# Side-chain swaps in a minibinder against an NfeD-like domain

The target is an NfeD-like C-terminal domain-containing protein from Spirulina.

Target sequence: MFNRNRQPSPRQFLNPWQGIATVYQTIHPNHPGRIYFQDSYWKAIAQNNQTIPSGATVEVLGRQGIELIVRQR

Starting binder sequence: MSAEVERIYRFARALLDMFEELIDEDKIDDAEELMETFQELIKKFAKRSSGSNSYLLRELIRDWKKLMRKAERKKRKKKKQ

A model of the two together, with the target as the first chain:
């Protein structure tokens, strides 16, 4: 069984699922929104499951499957 | 290569790792949902890169195609059962 780490890489990401983003479509407690992050749009859910309105600045903390976990700043 | 192009490349590599992870966990539908995002990143990389970066683009596409074939094989394996 092999890891995808088959050769050394000079490029280091500490955690690619971290950083600052802007909410594009409002995030609701039971409905993922969308954020603009790393030049693309992503499904996002709030860490605390609260509403985060469009236009807000959020911090991406990680991911759960294909959804990014965010916290409002 | 500009810092913006390098950032896009590195993030595209991270997305390929995410693809492989999802495929290995048998979450093929989730992996397929990311295809549009990956395609958008590739378009941005191609638009912003120069000819000296063309081999990096080909590398990304080659690796993505390998993962797509892996996903297809897993889907056929399930259907066969």
């Amino acid at each position: 069984m092999f890891n995808r780490n088959r050769q050394p890489s000079p490029r280091q990401f500490l955690n690619p699922w971290q950083g600052i983003a802007t909410v594009y479509q409002t995030i609701h407690p039971n409905h993922p929104g969308r954020i603009y992050f790393q030049d693309s749009y992503w499904k996002a859910i709030a860490q605390n499951n609260q509403t985060i309105p469009s236009g807000a600045t959020v911090e991406v903390l990680g991911r759960q499957g294909i959804e990014l976990i965010v916290r409002q700043r | 290569m500009s810092a913006e192009v390098e950032r896009i490349y590195r993030f595209a590599r991270a997305l390929l790792d995410m693809f492989e992870e999802l495929i290995d966990e048998d979450k093929i539908d989730d992996a397929e949902e990311l295809m549009e995002t990956f395609q958008e990143l590739i378009k941005k990389f191609a638009k912003r890169s120069s000819g000296s970066n063309s081999y990096l683009l080909r590398e990304l596409i080659r690796d993505w195609k390998k993962l797509m074939r892996k996903a297809e094989r897993k889907k056929r394996k399930k259907k066969k059962q």

All structures here are models, and the effects on binding are estimates drawn from them that no experiment has tested.

## Trial 1: phenylalanine 11 to arginine

The starting design is the first reference. Phe11, on the binder's first helix, lies against the target's Pro16, Trp17, Phe37, Gln38 and Trp42. Swapping it for arginine has a negative predicted effect. The model cannot place the variant reliably, probably because a flexible, charged side chain is a poor substitute for a ring among these largely nonpolar neighbors.

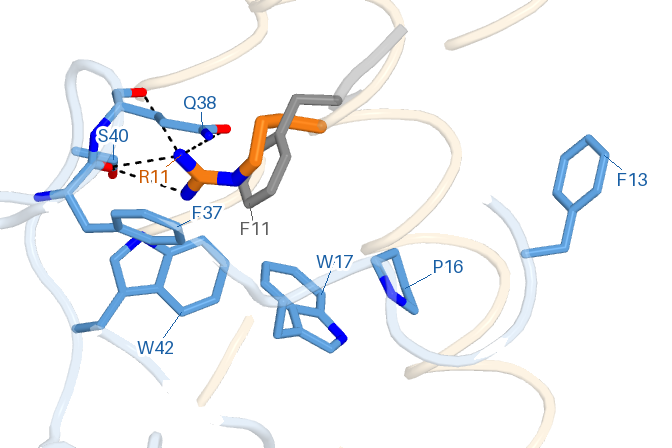
Phenylalanine 11 to arginine near the target's Pro16, Trp17, Phe37, Gln38 and Trp42, with the old side chain gray, the new one orange and target residues blue. Throughout, dashed lines are the polar contacts of just the one model drawn; the text goes by what most predictions agree on, which may be fewer bonds.

## Trial 2: threonine 37 to proline and leucine 41 to valine

Both positions are on the binder's second helix, where Thr37 rests on the target's Trp42 and Leu41 grazes its Gln38. The predicted effect is strongly positive, and this variant becomes the reference.

Pro37 still meets Trp42, Val41 has no lasting target contact, and the binder shifts position. Its Leu15 now reaches the target's Trp17, its Lys44 trades a backbone hydrogen bond to the target's Asp39 for a salt bridge, and its Phe11 leaves the target's Phe37. Proline often bends a helix and may help reseat this one, but neither swap is tested alone.

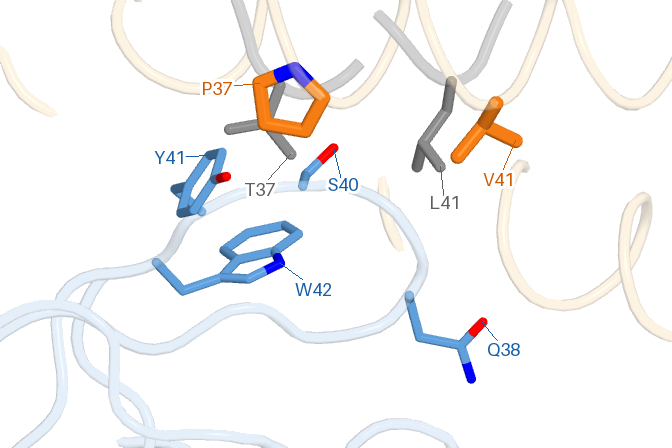
Threonine 37 to proline and leucine 41 to valine, with the target's Gln38, Ser40, Tyr41 and Trp42.

## Trial 3: phenylalanine 11 to threonine and aspartate 30 to isoleucine

In the reference, binder Phe11 contacts the target's Trp17, Gln38 and Trp42, while Asp30, on the second helix, touches the target's Ile66. Together the swaps have a large negative predicted effect, and the binder's placement becomes uncertain. Threonine is probably too small and polar to cover the tryptophans, though Ile30 may share the blame.

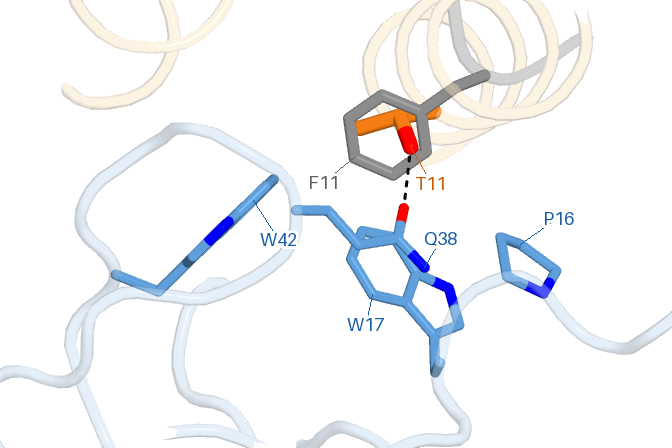
Phenylalanine 11 to threonine, with the target's Pro16, Trp17, Gln38 and Trp42.

## Trial 4: methionine 18 to glutamate

Met18 extends from the binder's first helix to the target's Trp17, Trp42, Arg63 and Ile66. With glutamate here, the predicted effect is sharply negative. No dependable complex emerges. Although glutamate could in principle pair with Arg63, the cost of burying its charge among nonpolar groups probably outweighs that.

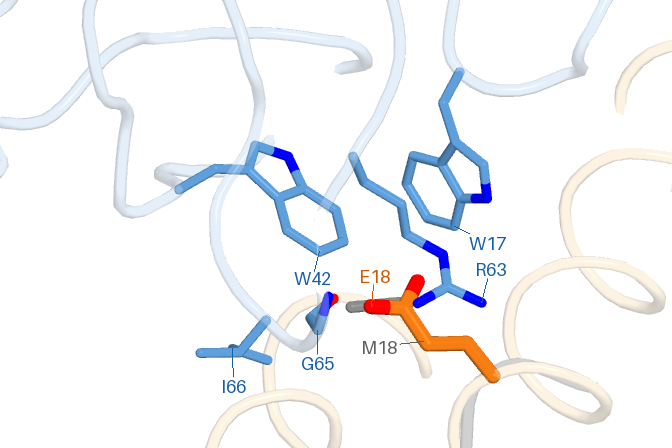
Methionine 18 to glutamate, overlaid on the reference pose, with the target's Trp17, Trp42, Arg63 and Ile66.

## Trial 5: phenylalanine 11 to arginine and methionine 18 to phenylalanine

Binder residues Phe11 and Met18 both lie against the target's Trp17 and Trp42. Replacing the two gives a strongly negative predicted effect, with no trustworthy binding position. Arg11 is already unfavorable alone in the starting design, so this says little about whether a ring fits at position 18.

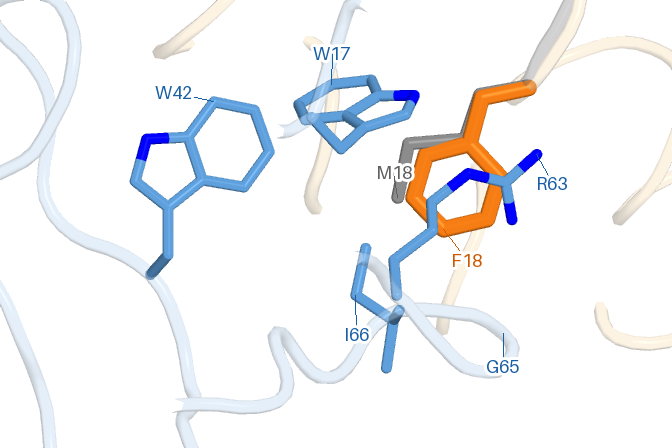
Methionine 18 to phenylalanine, overlaid on the reference pose, with the target's Trp17, Trp42, Arg63 and Ile66.

## Trial 6: phenylalanine 11 to isoleucine and leucine 22 to methionine

On the binder's first helix, Phe11 meets the target's Trp17, Gln38 and Trp42, and Leu22 sits against a target loop at Gly65. The predicted effect is negative.

Ile11 keeps Gln38 and Trp42 but loses Trp17. Met22 keeps Gly65 and adds the target's Ile66, which binder Glu33 now touches too. Isoleucine may preserve the nonpolar character without the ring's reach, although the two swaps cannot be separated.

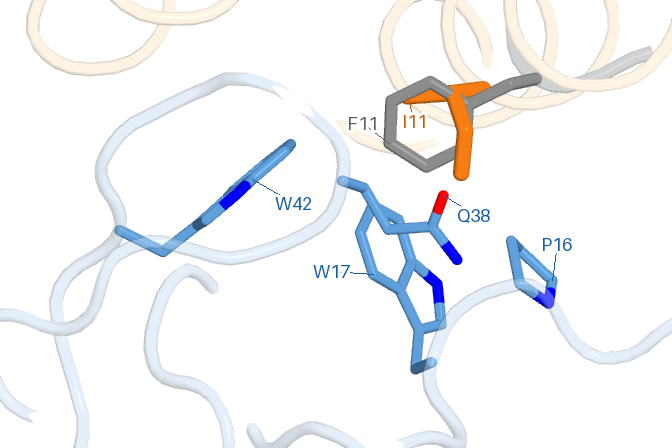
Phenylalanine 11 to isoleucine, with the target's Pro16, Trp17, Gln38 and Trp42.

## Trial 7: leucine 15 to tryptophan and leucine 22 to valine

Leu15, on the binder's first helix, spans the target's Trp17 and Trp42, while binder Leu22 covers the target's Gly65. This pair of swaps has a markedly negative predicted effect.

Trp15 retains only Trp42, Val22 just brushes the target's Ile66, and binder Met18 loses Ile66. The large indole may fit badly between the tryptophans, the short valine may leave the loop uncovered, or both.

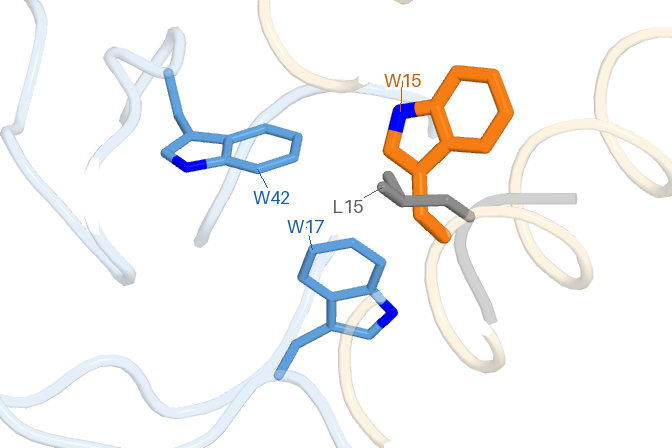
Leucine 15 to tryptophan, with the target's Trp17 and Trp42.

## Trial 8: leucine 34 to phenylalanine

From the binder's second helix, Leu34 touches the target's Trp42 and Ile66. The predicted effect of phenylalanine is large and negative. The ring keeps both partners, while binder Met18 loses Ile66. Extra bulk may disturb the neighboring packing, but the contacts alone do not explain so large a drop.

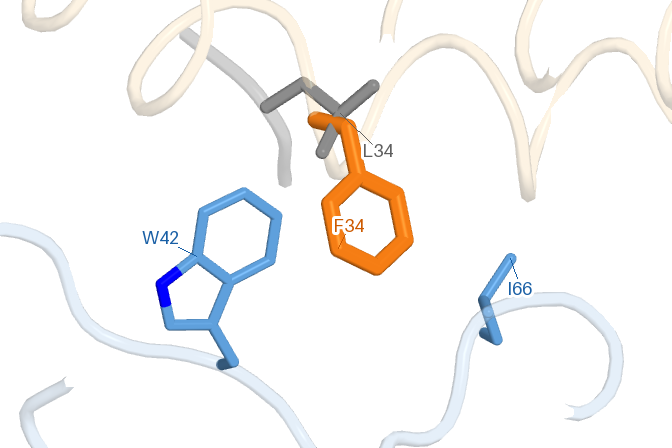
Leucine 34 to phenylalanine, with the target's Trp42 and Ile66.

## Trial 9: glutamate 33 to asparagine and leucine 34 to tyrosine

Binder Glu33 forms a salt bridge with the target's Lys43, and the adjacent Leu34 lies on the target's Trp42 and Ile66. The predicted effect comes out negative.

Asn33 gives up the bridge and finds no stable partner. Tyr34 keeps both contacts, and binder Met18 again parts from Ile66. The parallel with phenylalanine suggests that a ring crowds this spot, though the lost charge may also matter.

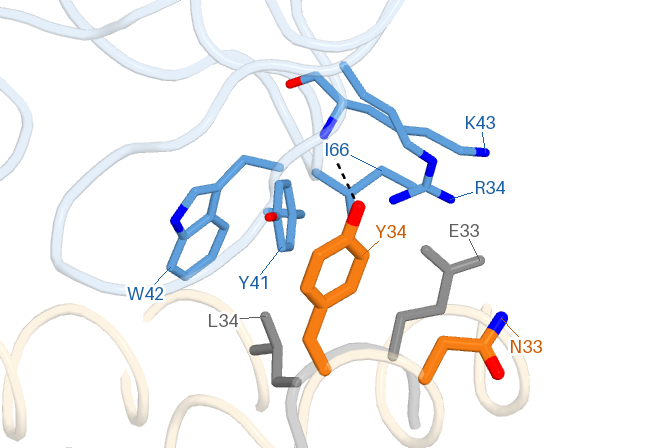
Leucine 34 to tyrosine and glutamate 33 to asparagine, with the target's Trp42, Lys43 and Ile66.

## Trial 10: leucine 22 to isoleucine

Binder Leu22 rests on the target's Gly65, where the lack of a side chain exposes the backbone. Changing it to its isomer has a strongly negative predicted effect, and the model no longer settles on a placement. Isoleucine, like valine, branches close to the backbone, which may suit both the helix and the fit against this loop less well.

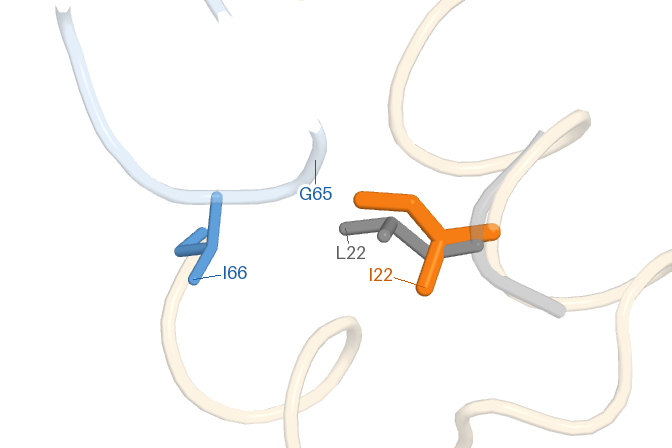
Leucine 22 to isoleucine, overlaid on the reference pose, with the target's Gly65 and Ile66.

## Trial 11: leucine 15 to methionine and lysine 44 to tyrosine

Binder Leu15 contacts the target's Trp17 and Trp42, and Lys44, on the second helix, pairs with the target's Asp39. For these swaps the predicted effect is negative.

Met15 holds Trp42 but not Trp17, and Tyr44 leans on Asp39 without a charge to offer it. Binder Phe11 regains the target's Phe37. Either the missing tryptophan contact or the missing salt bridge could account for the result.

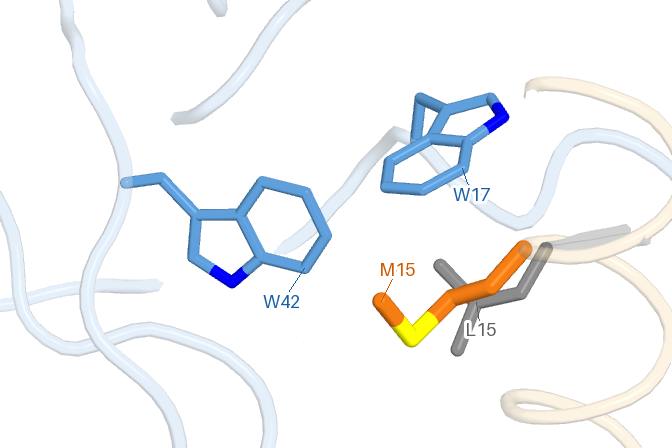
Leucine 15 to methionine, with the target's Trp17 and Trp42.

## Trial 12: methionine 18 to leucine

Binder Met18 reaches the target's Trp17, Trp42, Arg63 and Ile66. Leucine brings a positive predicted effect and is carried into the new reference.

Leu18 touches only Trp17 and Arg63. Elsewhere on the binder, Phe11 gains the target's Phe37, and Glu33 picks up Ile66 as Leu34 loses it. Leucine stays nonpolar, unlike glutamate, and is less flexible than methionine, so it may settle into place at lower cost. The result also cautions against blaming earlier setbacks solely on position 18 losing Ile66.

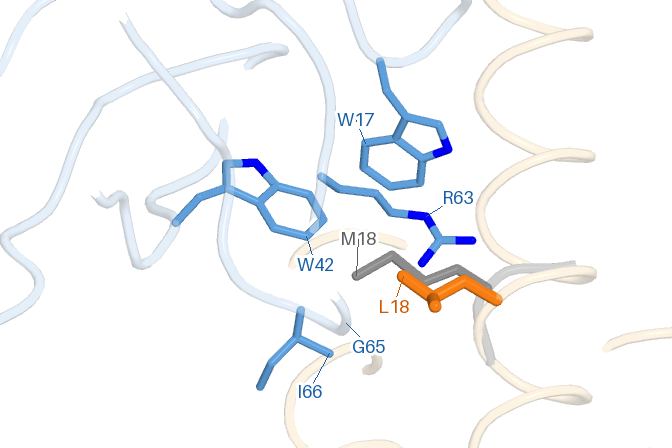
Methionine 18 to leucine, with the target's Trp17, Trp42, Arg63 and Ile66.

## Trial 13: glutamate 21 to lysine

Glu21, on the binder's first helix, makes a salt bridge with the target's Arg63. Reversing its charge has a heavily negative predicted effect. The complex cannot be modeled with confidence, plausibly because an attraction has become a repulsion.

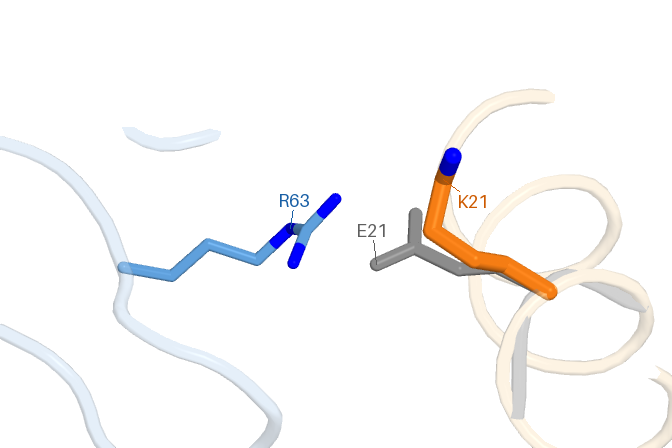
Glutamate 21 to lysine, overlaid on the reference pose, with the target's Arg63.

## Trial 14: glutamate 21 to isoleucine

This swap puts an uncharged side chain in place of binder Glu21, the partner of the target's Arg63. The predicted effect is again strongly negative, and the placement is unreliable. Isoleucine brings no repelling charge, so losing the salt bridge is the simplest explanation for both results at this position.

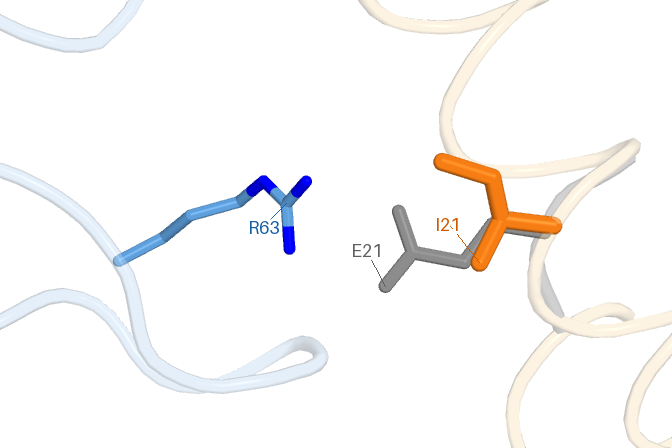
Glutamate 21 to isoleucine, overlaid on the reference pose, with the target's Arg63.

## Trial 15: isoleucine 8 to leucine

Ile8, early in the binder's first helix, has no consistent contact with the target. With leucine the predicted effect is positive, and the reference now includes this swap.

Leu8 only skims the target's Asp39. Binder Arg7, however, recovers a hydrogen bond to the target's Gln38 and a salt bridge with Asp39, both present in the starting design. Binder Glu4 also approaches the like-charged Asp39, and Phe11 loses the target's Phe37. The benefit is probably indirect: leucine favors a helix more than isoleucine does and may help position Arg7.

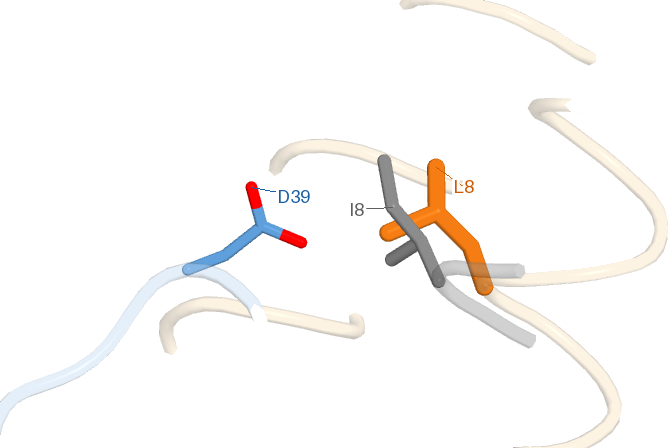
Isoleucine 8 to leucine, with the target's Asp39.

## Trial 16: glutamine 39 to glutamate

The binder's Gln39, on its second helix, has no regular partner on the target. The predicted effect of glutamate is essentially neutral, and the reference stands. The new side chain also stays clear of the target, which likely explains why its charge matters so little.

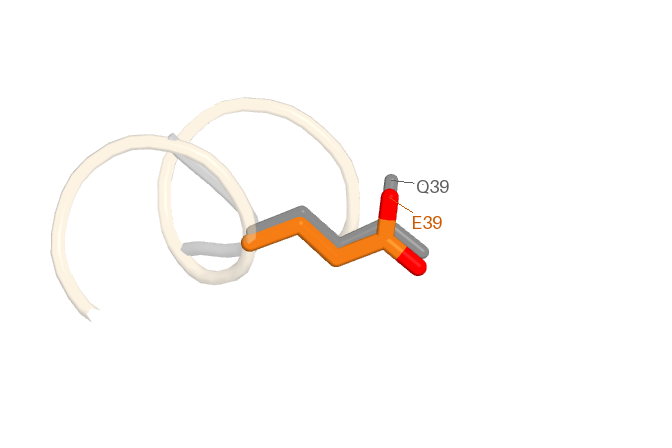
Glutamine 39 to glutamate, with no target residue near enough to draw.

## Trial 17: phenylalanine 11 to arginine and lysine 78 to alanine

Binder Phe11 now contacts the target's Pro16, Trp17, Gln38 and Trp42, whereas Lys78, on the third helix, makes no sustained contact. A large negative predicted effect follows, and the binding position is left unresolved. Arg11 is the likelier cause, since only that swap removes an interface residue.

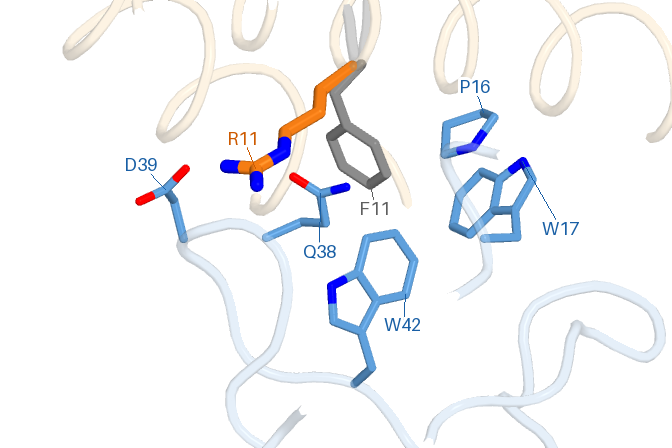
Phenylalanine 11 to arginine, overlaid on the reference pose, with the target's Pro16, Trp17, Gln38, Asp39 and Trp42.

## Trial 18: phenylalanine 11 to arginine

Here binder Phe11, with the same target neighbors, is replaced while binder Lys78 stays. The predicted effect is strongly negative, again without a credible placement. Arginine is therefore enough to cause a large drop, and the nearby target Asp39 apparently cannot make up for the lost ring.

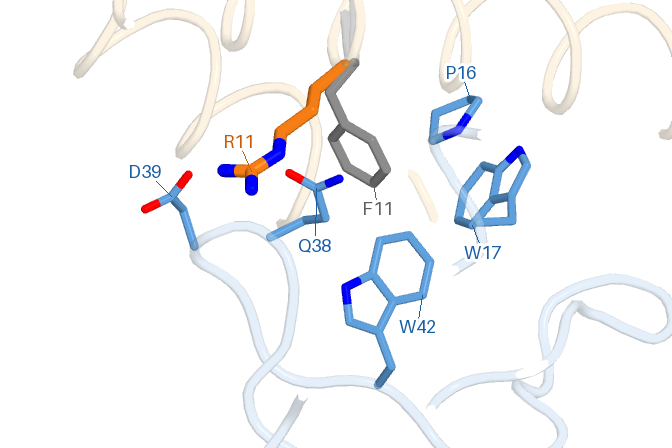
Phenylalanine 11 to arginine, overlaid on the reference pose, with the target's Pro16, Trp17, Gln38, Asp39 and Trp42.

## Trial 19: leucine 15 to histidine

Binder Leu15 lies across the target's Trp17 and Trp42. Histidine in its place has a negative predicted effect. His15 keeps Trp42 and loses Trp17, while binder Phe11 regains the target's Phe37. Tryptophan and methionine at this position also lose Trp17, suggesting that leucine's forked, nonpolar tip is well shaped to meet both rings.

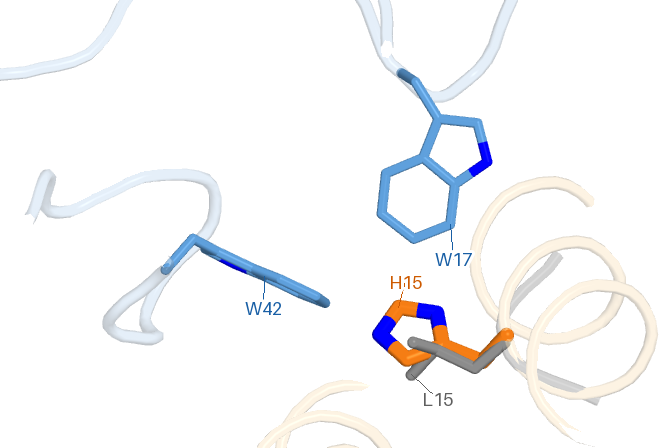
Leucine 15 to histidine, with the target's Trp17 and Trp42.

## The final design

The best design overall is the reference from trial 15. It carries isoleucine 8 to leucine, methionine 18 to leucine, threonine 37 to proline and leucine 41 to valine. Relative to the start, the predicted effect is strongly positive, and the interface is modeled with confidence.

Final binder sequence: MSAEVERLYRFARALLDLFEELIDEDKIDDAEELMEPFQEVIKKFAKRSSGSNSYLLRELIRDWKKLMRKAERKKRKKKKQ

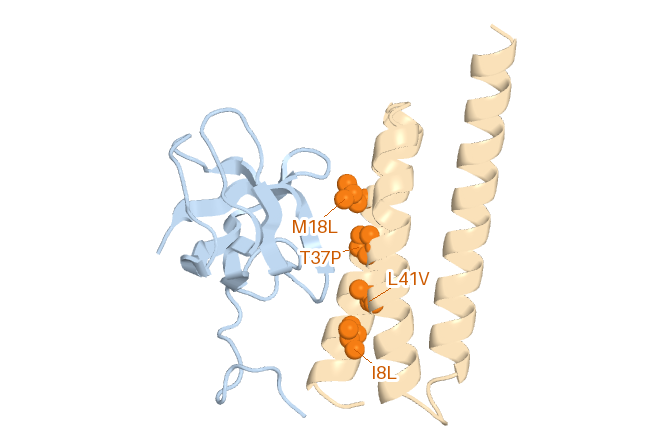
The final complex, with the target pale blue, the binder pale orange and the side chains that differ from the start as orange spheres.

## What the target wants from a binder

The predictions favor close, nonpolar coverage of the target's Trp17, in a loop, and Trp42, on a strand. On the binder's first helix, Phe11 and Leu15 meet both rings, Ala14 sits against the target's Pro16 and Trp17, and Leu18 meets Trp17 and Arg63. From the second helix, Leu34 and Pro37 cover Trp42, while Asp30 and Glu33 border the target's Ile66. Pro37 is supported only in combination with Val41.

Around this patch, the models favor complementary charges: binder Glu21 opposite the target's Arg63, and binder Arg7 and Lys44 opposite its Asp39. The evidence is strongest for Glu21. Leucine at binder position 8 is favored too, possibly for helping Arg7 into place.

The predictions argue against arginine at binder position 11, glutamate at 18, and removal of the acid at 21. They also disfavor rings at 15 and 34 and isoleucine at 22, even though Leu22 is not among the final model's steady contacts. Side-chain shape appears to count for more than added bulk, and even exchanging leucine and isoleucine can change the predicted binding.